The target, small ribosomal subunit protein bS6 from a Zixibacteria bacterium: MRKYESTYILDPSLEANTIEERITKFNSTIISNGGNIIKLDRWGVRNLAYPIAGKSQGFYVLTLFEGKKETLVELERAYRLDEQVLRHLTIVLEKKQLKVLEKARESAPQA

The starting design, a 70-residue minibinder: SRALREIAREVKRELRAGRKSPEEIGEKYYVFMSPEEKAEFLPVYGDRRNKAAAERILRRVLRRLIRRLQ

Structure prediction before any mutation:
Amino acid sequence: MRKYESTYILDPSLEANTIEERITKFNSTIISNGGNIIKLDRWGVRNLAYPIAGKSQGFYVLTLFEGKKETLVELERAYRLDEQVLRHLTIVLEKKQLKVLEKARESAPQA
Amino acid sequence: SRALREIAREVKRELRAGRKSPEEIGEKYYVFMSPEEKAEFLPVYGDRRNKAAAERILRRVLRRLIRRLQ
């Protein structure tokens, strides 16, 4: 089991219920493939510094999860197959990085 | 935070050294970016259509990250 941070951008024109269906789909993909959700942050609609497919905005979601290699593989596949996902990036969180983030959260929640 | 200031010095050092592209540096330190910085980084990450514009944005994100962590 390893910790991952996954950020993805959805088409900003989607209705709220469709956005929630996508979030549920990706979370279910994680859970069904041996993972568990640690934290889910809906950042909402934000301006894009660089247009994607003619769009100047995107709906951002960040998911912190634990999982296996297959959890990651299936999540990445689900992103690639979904036309509404404009961009995605998933990173593995290393022990050293987690310690730095924990210290920052404890001493200064502002960033 | 002392730990975050050390990260800022690492990013600055790598950017000055020129051994890695701004994209590679950004990927390495992505976890330390704020939501605003990640939101700016992600659209240009891996985009090959306009390398000069992408590099300009990547360098701006990294400079903001350095300033925020110091």

The site on the target comprised a strand surface including Thr7, Ile9, Trp43, Arg87, Leu89 and Ile91, a loop bearing Tyr50, and a helix bearing Gln97, Val100 and Leu101. All structures and changes in binding described here were computed, and none was checked by experiment.

In the first step, V31N/R68I was predicted to be severely damaging. Val31, in binder helix 2, had packed against target Ile91, Leu93 and Gln97, and Asn31 put a polar amide among Ile91, Leu93 and Leu101. That mismatch was a plausible cause, although the replacement at position 68, away from the interface, could have contributed.

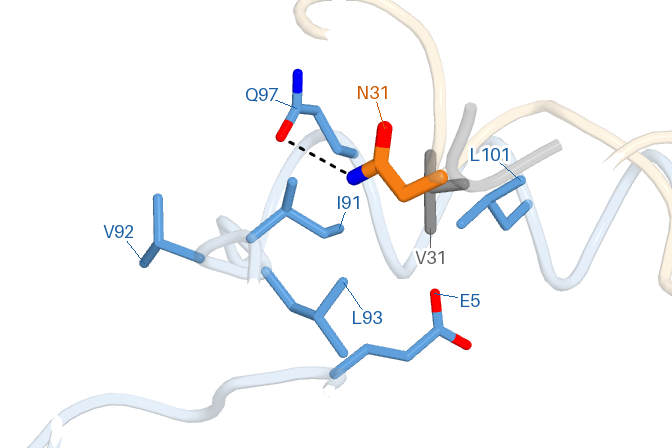
V31N near target Ile91, Leu93, Gln97 and Leu101, with the old side chain gray, the new one orange and target residues blue. Throughout, dashed lines are the polar contacts of just the one model drawn; the text goes by what most predictions agree on, which may be fewer bonds.

A39I, in binder helix 3, was predicted to be tolerated. Isoleucine kept alanine's packing and backbone hydrogen bond with target Tyr60 and also reached Trp43 and Arg46. Losses elsewhere, including the salt bridge from binder Asp47 to target Arg87, may have offset this. The starting design remained the running best.

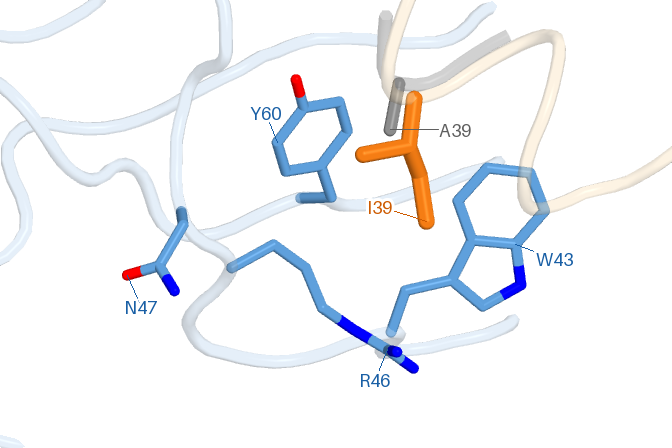
A39I with target Trp43, Arg46 and Tyr60.

The loop replacement N50L was computed to be neutral and was not kept. Binder Asn50 had made a backbone hydrogen bond to target Tyr50, whereas leucine packed against that residue, apparently an even trade.

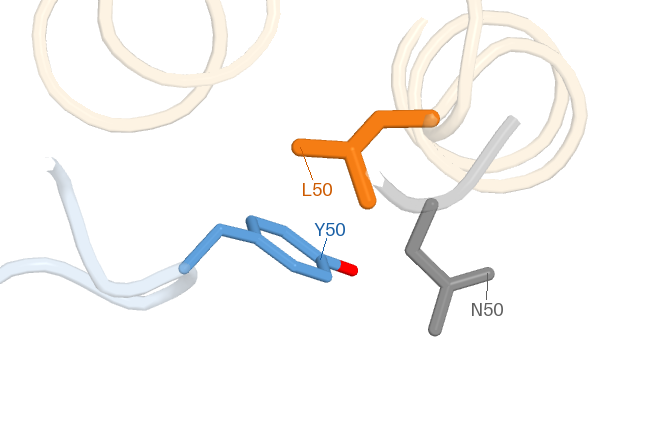
N50L with target Tyr50, the old binder superimposed on the new pose.

Y30M was predicted to bind far worse. From binder helix 2, Tyr30 had hydrogen-bonded to target Thr7 and packed against Leu89 and Ile91. Methionine retained only the Leu89 contact, suggesting that the site favored a broad ring tipped with a hydroxyl.

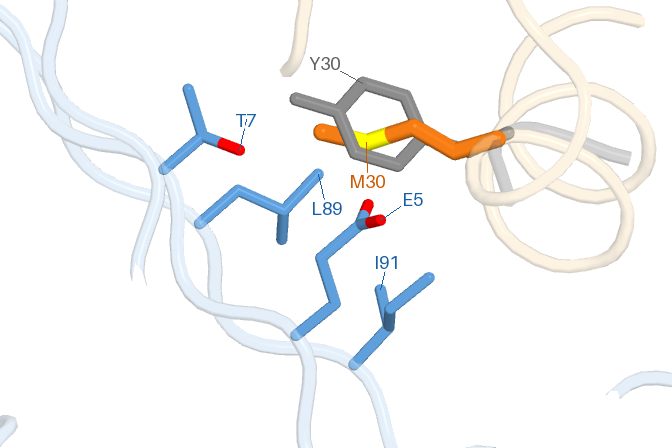
Y30M with target Thr7, Leu89 and Ile91.

The next step, E36R/L42Q in helix 3, was computed to be strongly unfavorable. Binder Leu42 had nestled among target Thr7, Ile9, Arg87, His88 and Leu89. Glutamine kept these neighbors and hydrogen-bonded to the Thr7 backbone, but burying an amide there was probably costly. Neither residue at binder position 36 made a lasting contact, though the two effects could not be separated.

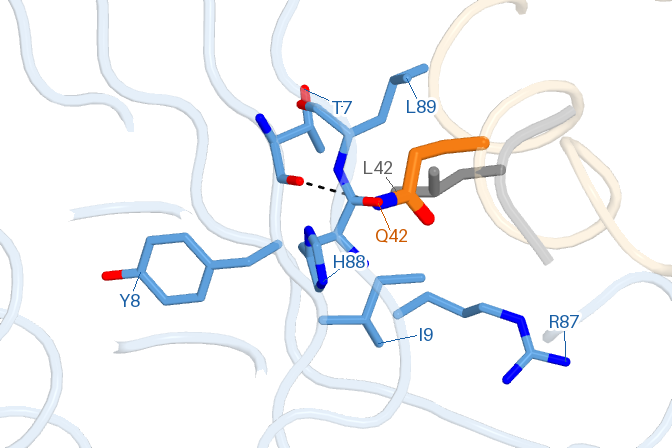
L42Q with target Thr7, Ile9, Arg87, His88 and Leu89.

K38R/P43Y was predicted to impair binding greatly, and no reliable bound arrangement emerged. In binder helix 3, Lys38 had formed a salt bridge with target Glu5 and lain against Trp43, while Pro43 had fitted against target Ile9, Leu48 and Ile52. Tyrosine may have been too bulky for that space, but either replacement could have been responsible.

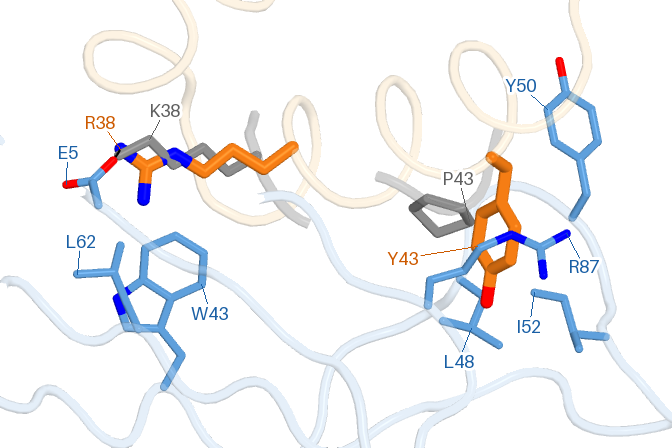
K38R/P43Y with target Glu5, Trp43, Leu48, Ile52 and Arg87.

V31A/I57K was predicted to bind worse. Binder Ala31 only grazed the target Ile91 and Leu93 side chains that valine had covered. In helix 4, Lys57 preserved isoleucine's packing on target Tyr50 and added a hydrogen bond to the Ala49 backbone. Lost hydrophobic contact at position 31 was a reasonable, though unisolated, explanation.

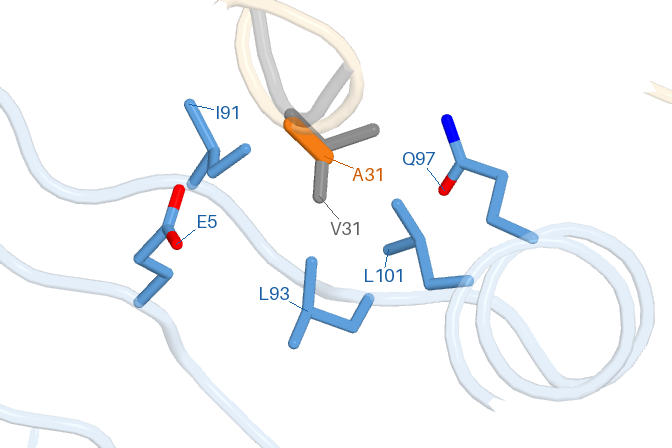
V31A with target Ile91, Leu93, Gln97 and Leu101.

For A3L/F41E the computed effect was highly unfavorable, and the binder could not be placed with confidence. Its Ala3, in helix 1, had touched target Val100, and its Phe41, in helix 3, had rested on target Leu89. Crowding at the former or a charge against the latter's nonpolar surface could have been the cause.

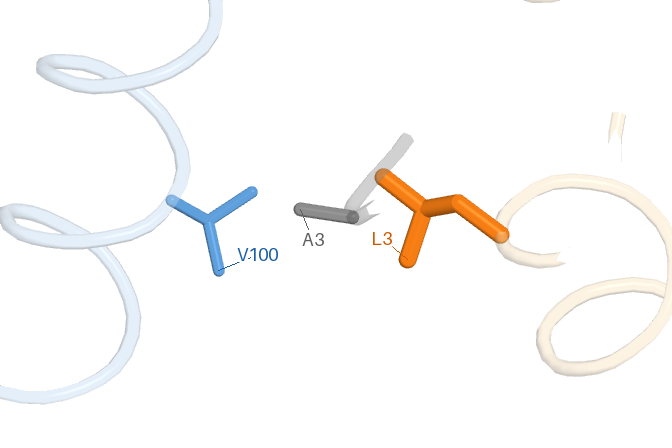
A3L with target Val100, the variant superimposed on the earlier design's pose.

F32V was predicted to impair binding. The phenylalanine in binder helix 2 had reached target Gln97, Val100 and Leu101, whereas valine made no persistent contact. Several binder contacts with target Tyr50 also disappeared, so the cost was not necessarily local.

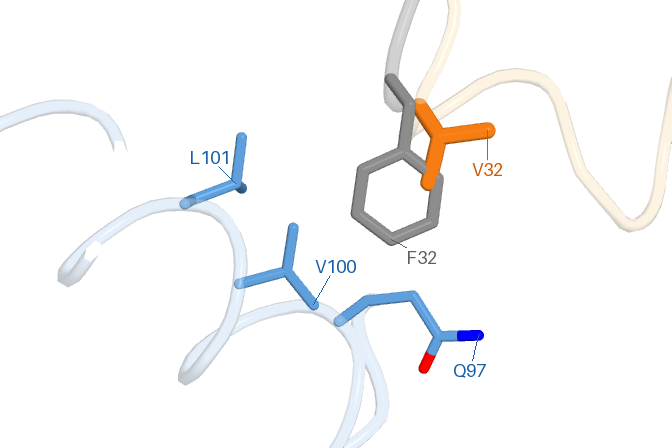
F32V with target Gln97, Val100 and Leu101.

N50D was predicted to be advantageous and became the running best. Aspartate in the binder loop kept asparagine's backbone hydrogen bond to target Tyr50 and added packing against it. Having both may have mattered, since leucine had offered packing alone without benefit.

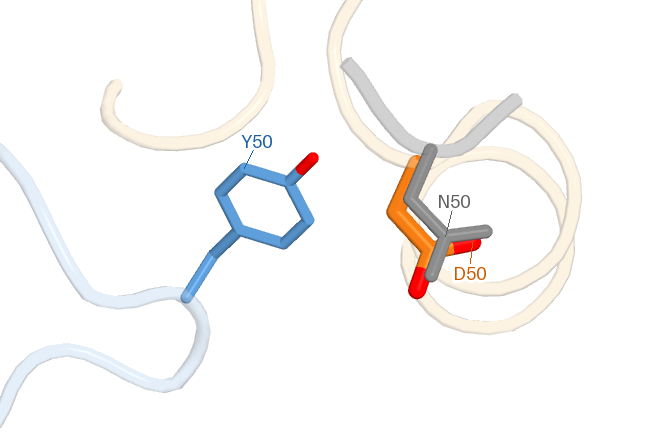
N50D with target Tyr50.

A17S, in binder helix 1, was predicted to bind much worse. Neither alanine nor serine maintained contact with the target, yet binder Pro43 lost its contacts with target Ile9, Leu48 and Arg87. Serine favors helices less than alanine does, so an indirect effect through the fold was conceivable.

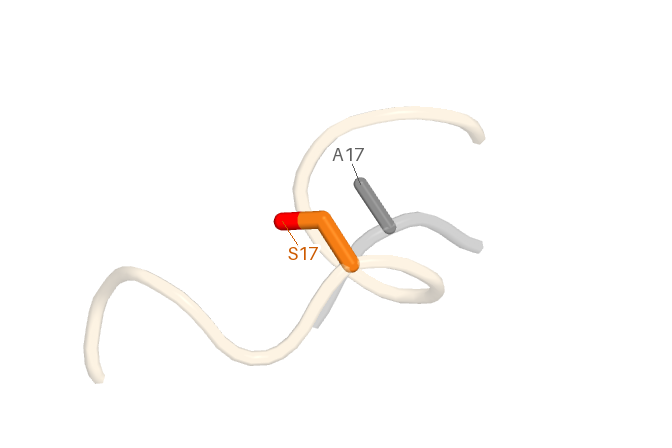
A17S, with the old binder superimposed on the new pose and no target residue near enough to draw.

The helix 3 pair K38P/L42I was predicted to be very damaging and yielded no dependable model of the complex. Proline removed the charge that had paired with target Glu5 and could have distorted the helix. Isoleucine, branched close to the backbone, may also have fitted poorly where leucine had lain between target Ile9 and Leu89.

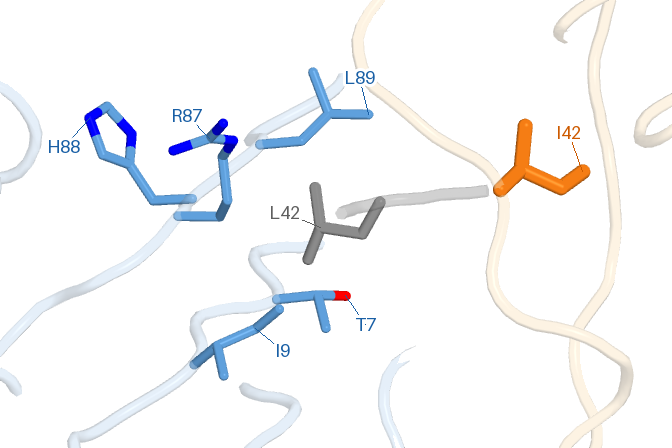
L42I with target Thr7, Ile9, Arg87, His88 and Leu89, the variant superimposed on the earlier design's pose.

At the binder's amino terminus, S1F was computed to be strongly unfavorable. Serine had brushed target Ala104 and Ser107, and phenylalanine packed on Ser107. This local change did not explain the result, although binder Asp47 and Asp50 both lost hydrogen bonds to the distant target Tyr50.

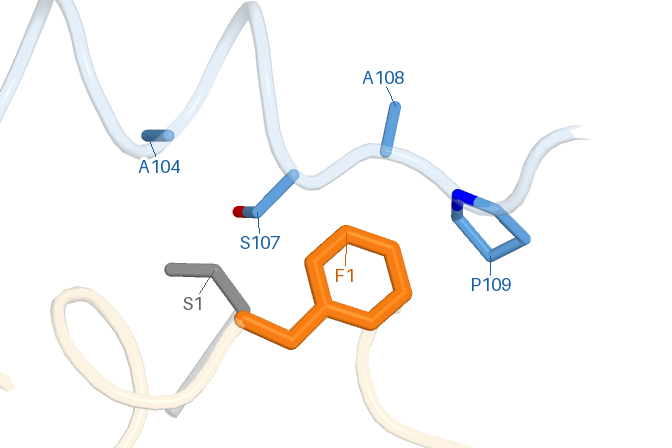
S1F with target Ala104 and Ser107.

With A39N, the design was predicted to bind worse. Asparagine still packed on target Tyr60 and made hydrogen bonds to it and to the target Asn47 backbone. However, binder Leu42 lost contact with target His88, and binder Pro43 with target Ile9. As isoleucine had been tolerated here, polarity seemed a likelier problem than size.

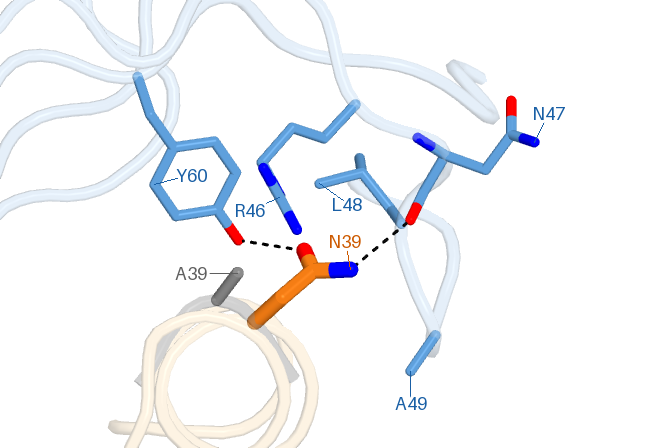
A39N with target Arg46, Asn47 and Tyr60.

F32E was predicted to be tolerated, leaving the running best unchanged. Glutamate merely skimmed target Gln97 and Val100, giving up most of phenylalanine's packing. The aromatic ring therefore appeared dispensable, and the contacts did not clearly explain why valine had fared worse.

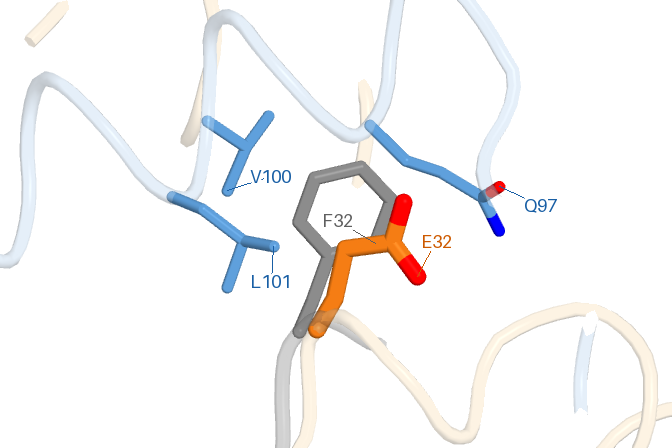
F32E with target Gln97, Val100 and Leu101.

E36S/R49G was predicted to impair binding severely. Binder position 36 stayed in marginal contact with target Arg46, while glycine removed Arg49's light touch on target Tyr50. Binder Asp50 and Ile57 also lost interactions with that tyrosine. Glycine may have loosened the binder loop, but its effect was not isolated.

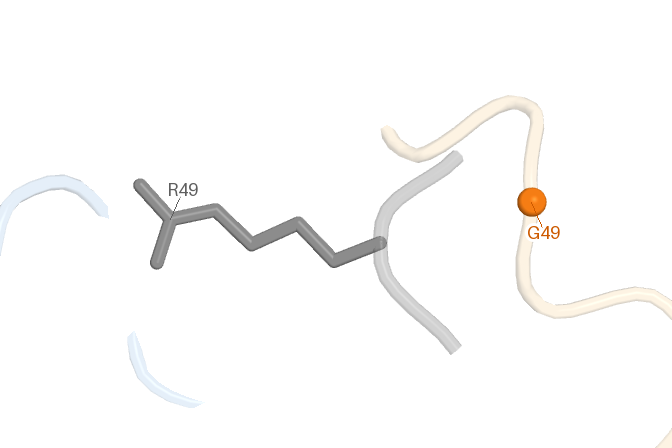
R49G, with the old binder superimposed on the new pose and no target residue near enough to draw.

E27K/P35R was predicted to improve binding and became the running best. In binder helix 2, Lys27 packed on target Leu89, whereas glutamate had made no stable contact. In helix 3, Arg35 retained proline's packing on target Trp43, formed a salt bridge with Asp41 and lay against Arg46 despite their like charges. The binder loop gained backbone hydrogen bonds to target Arg87 and Tyr50, while its Asp47 gave up the Arg87 salt bridge and its Tyr50 contacts. Neither replacement could be credited alone.

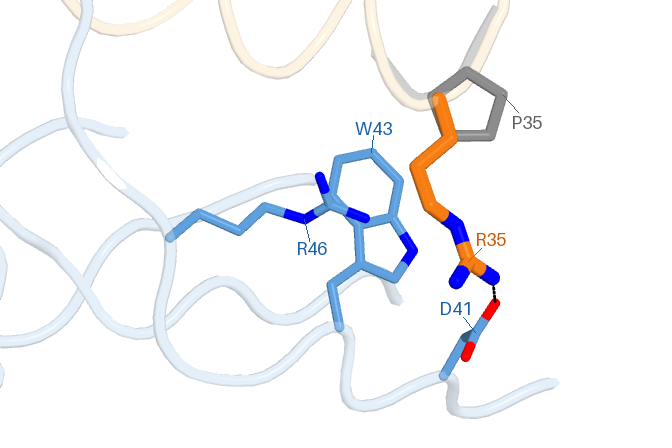
P35R with target Asp41, Trp43 and Arg46.

The best design overall carried E27K/P35R/N50D and was predicted to bind far better than the starting design, with a confidently modelled interface.

Its sequence: SRALREIAREVKRELRAGRKSPEEIGKKYYVFMSREEKAEFLPVYGDRRDKAAAERILRRVLRRLIRRLQ

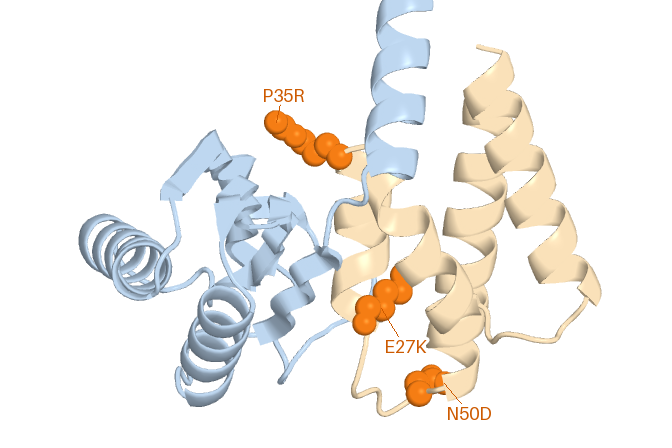
The final complex, with the target pale blue, the binder pale orange and side chains that differ from the start as orange spheres.

Taken together, the predictions favored a close-fitting, largely hydrophobic center against the target's strands. The clearest case was binder Tyr30, whose ring covered target Leu89 and Ile91 while it hydrogen-bonded to Thr7. Binder Val31, Phe41, Leu42 and Pro43 supplied further packing and Lys38 paired with target Glu5, although each of these was changed only alongside another replacement.

Around this center, the predictions favored aspartate at binder position 50 against target Tyr50, and the combination of Lys27 on target Leu89 with Arg35 near target Asp41. Binder position 39 accepted alanine or isoleucine, and position 32 phenylalanine or glutamate, but not valine. They disfavored polar groups in the hydrophobic center, asparagine at position 39, and variants that put proline at 38 or glycine at 49. Even peripheral replacements such as S1F and A17S carried large predicted costs, so a residue with little target contact was not necessarily free to change.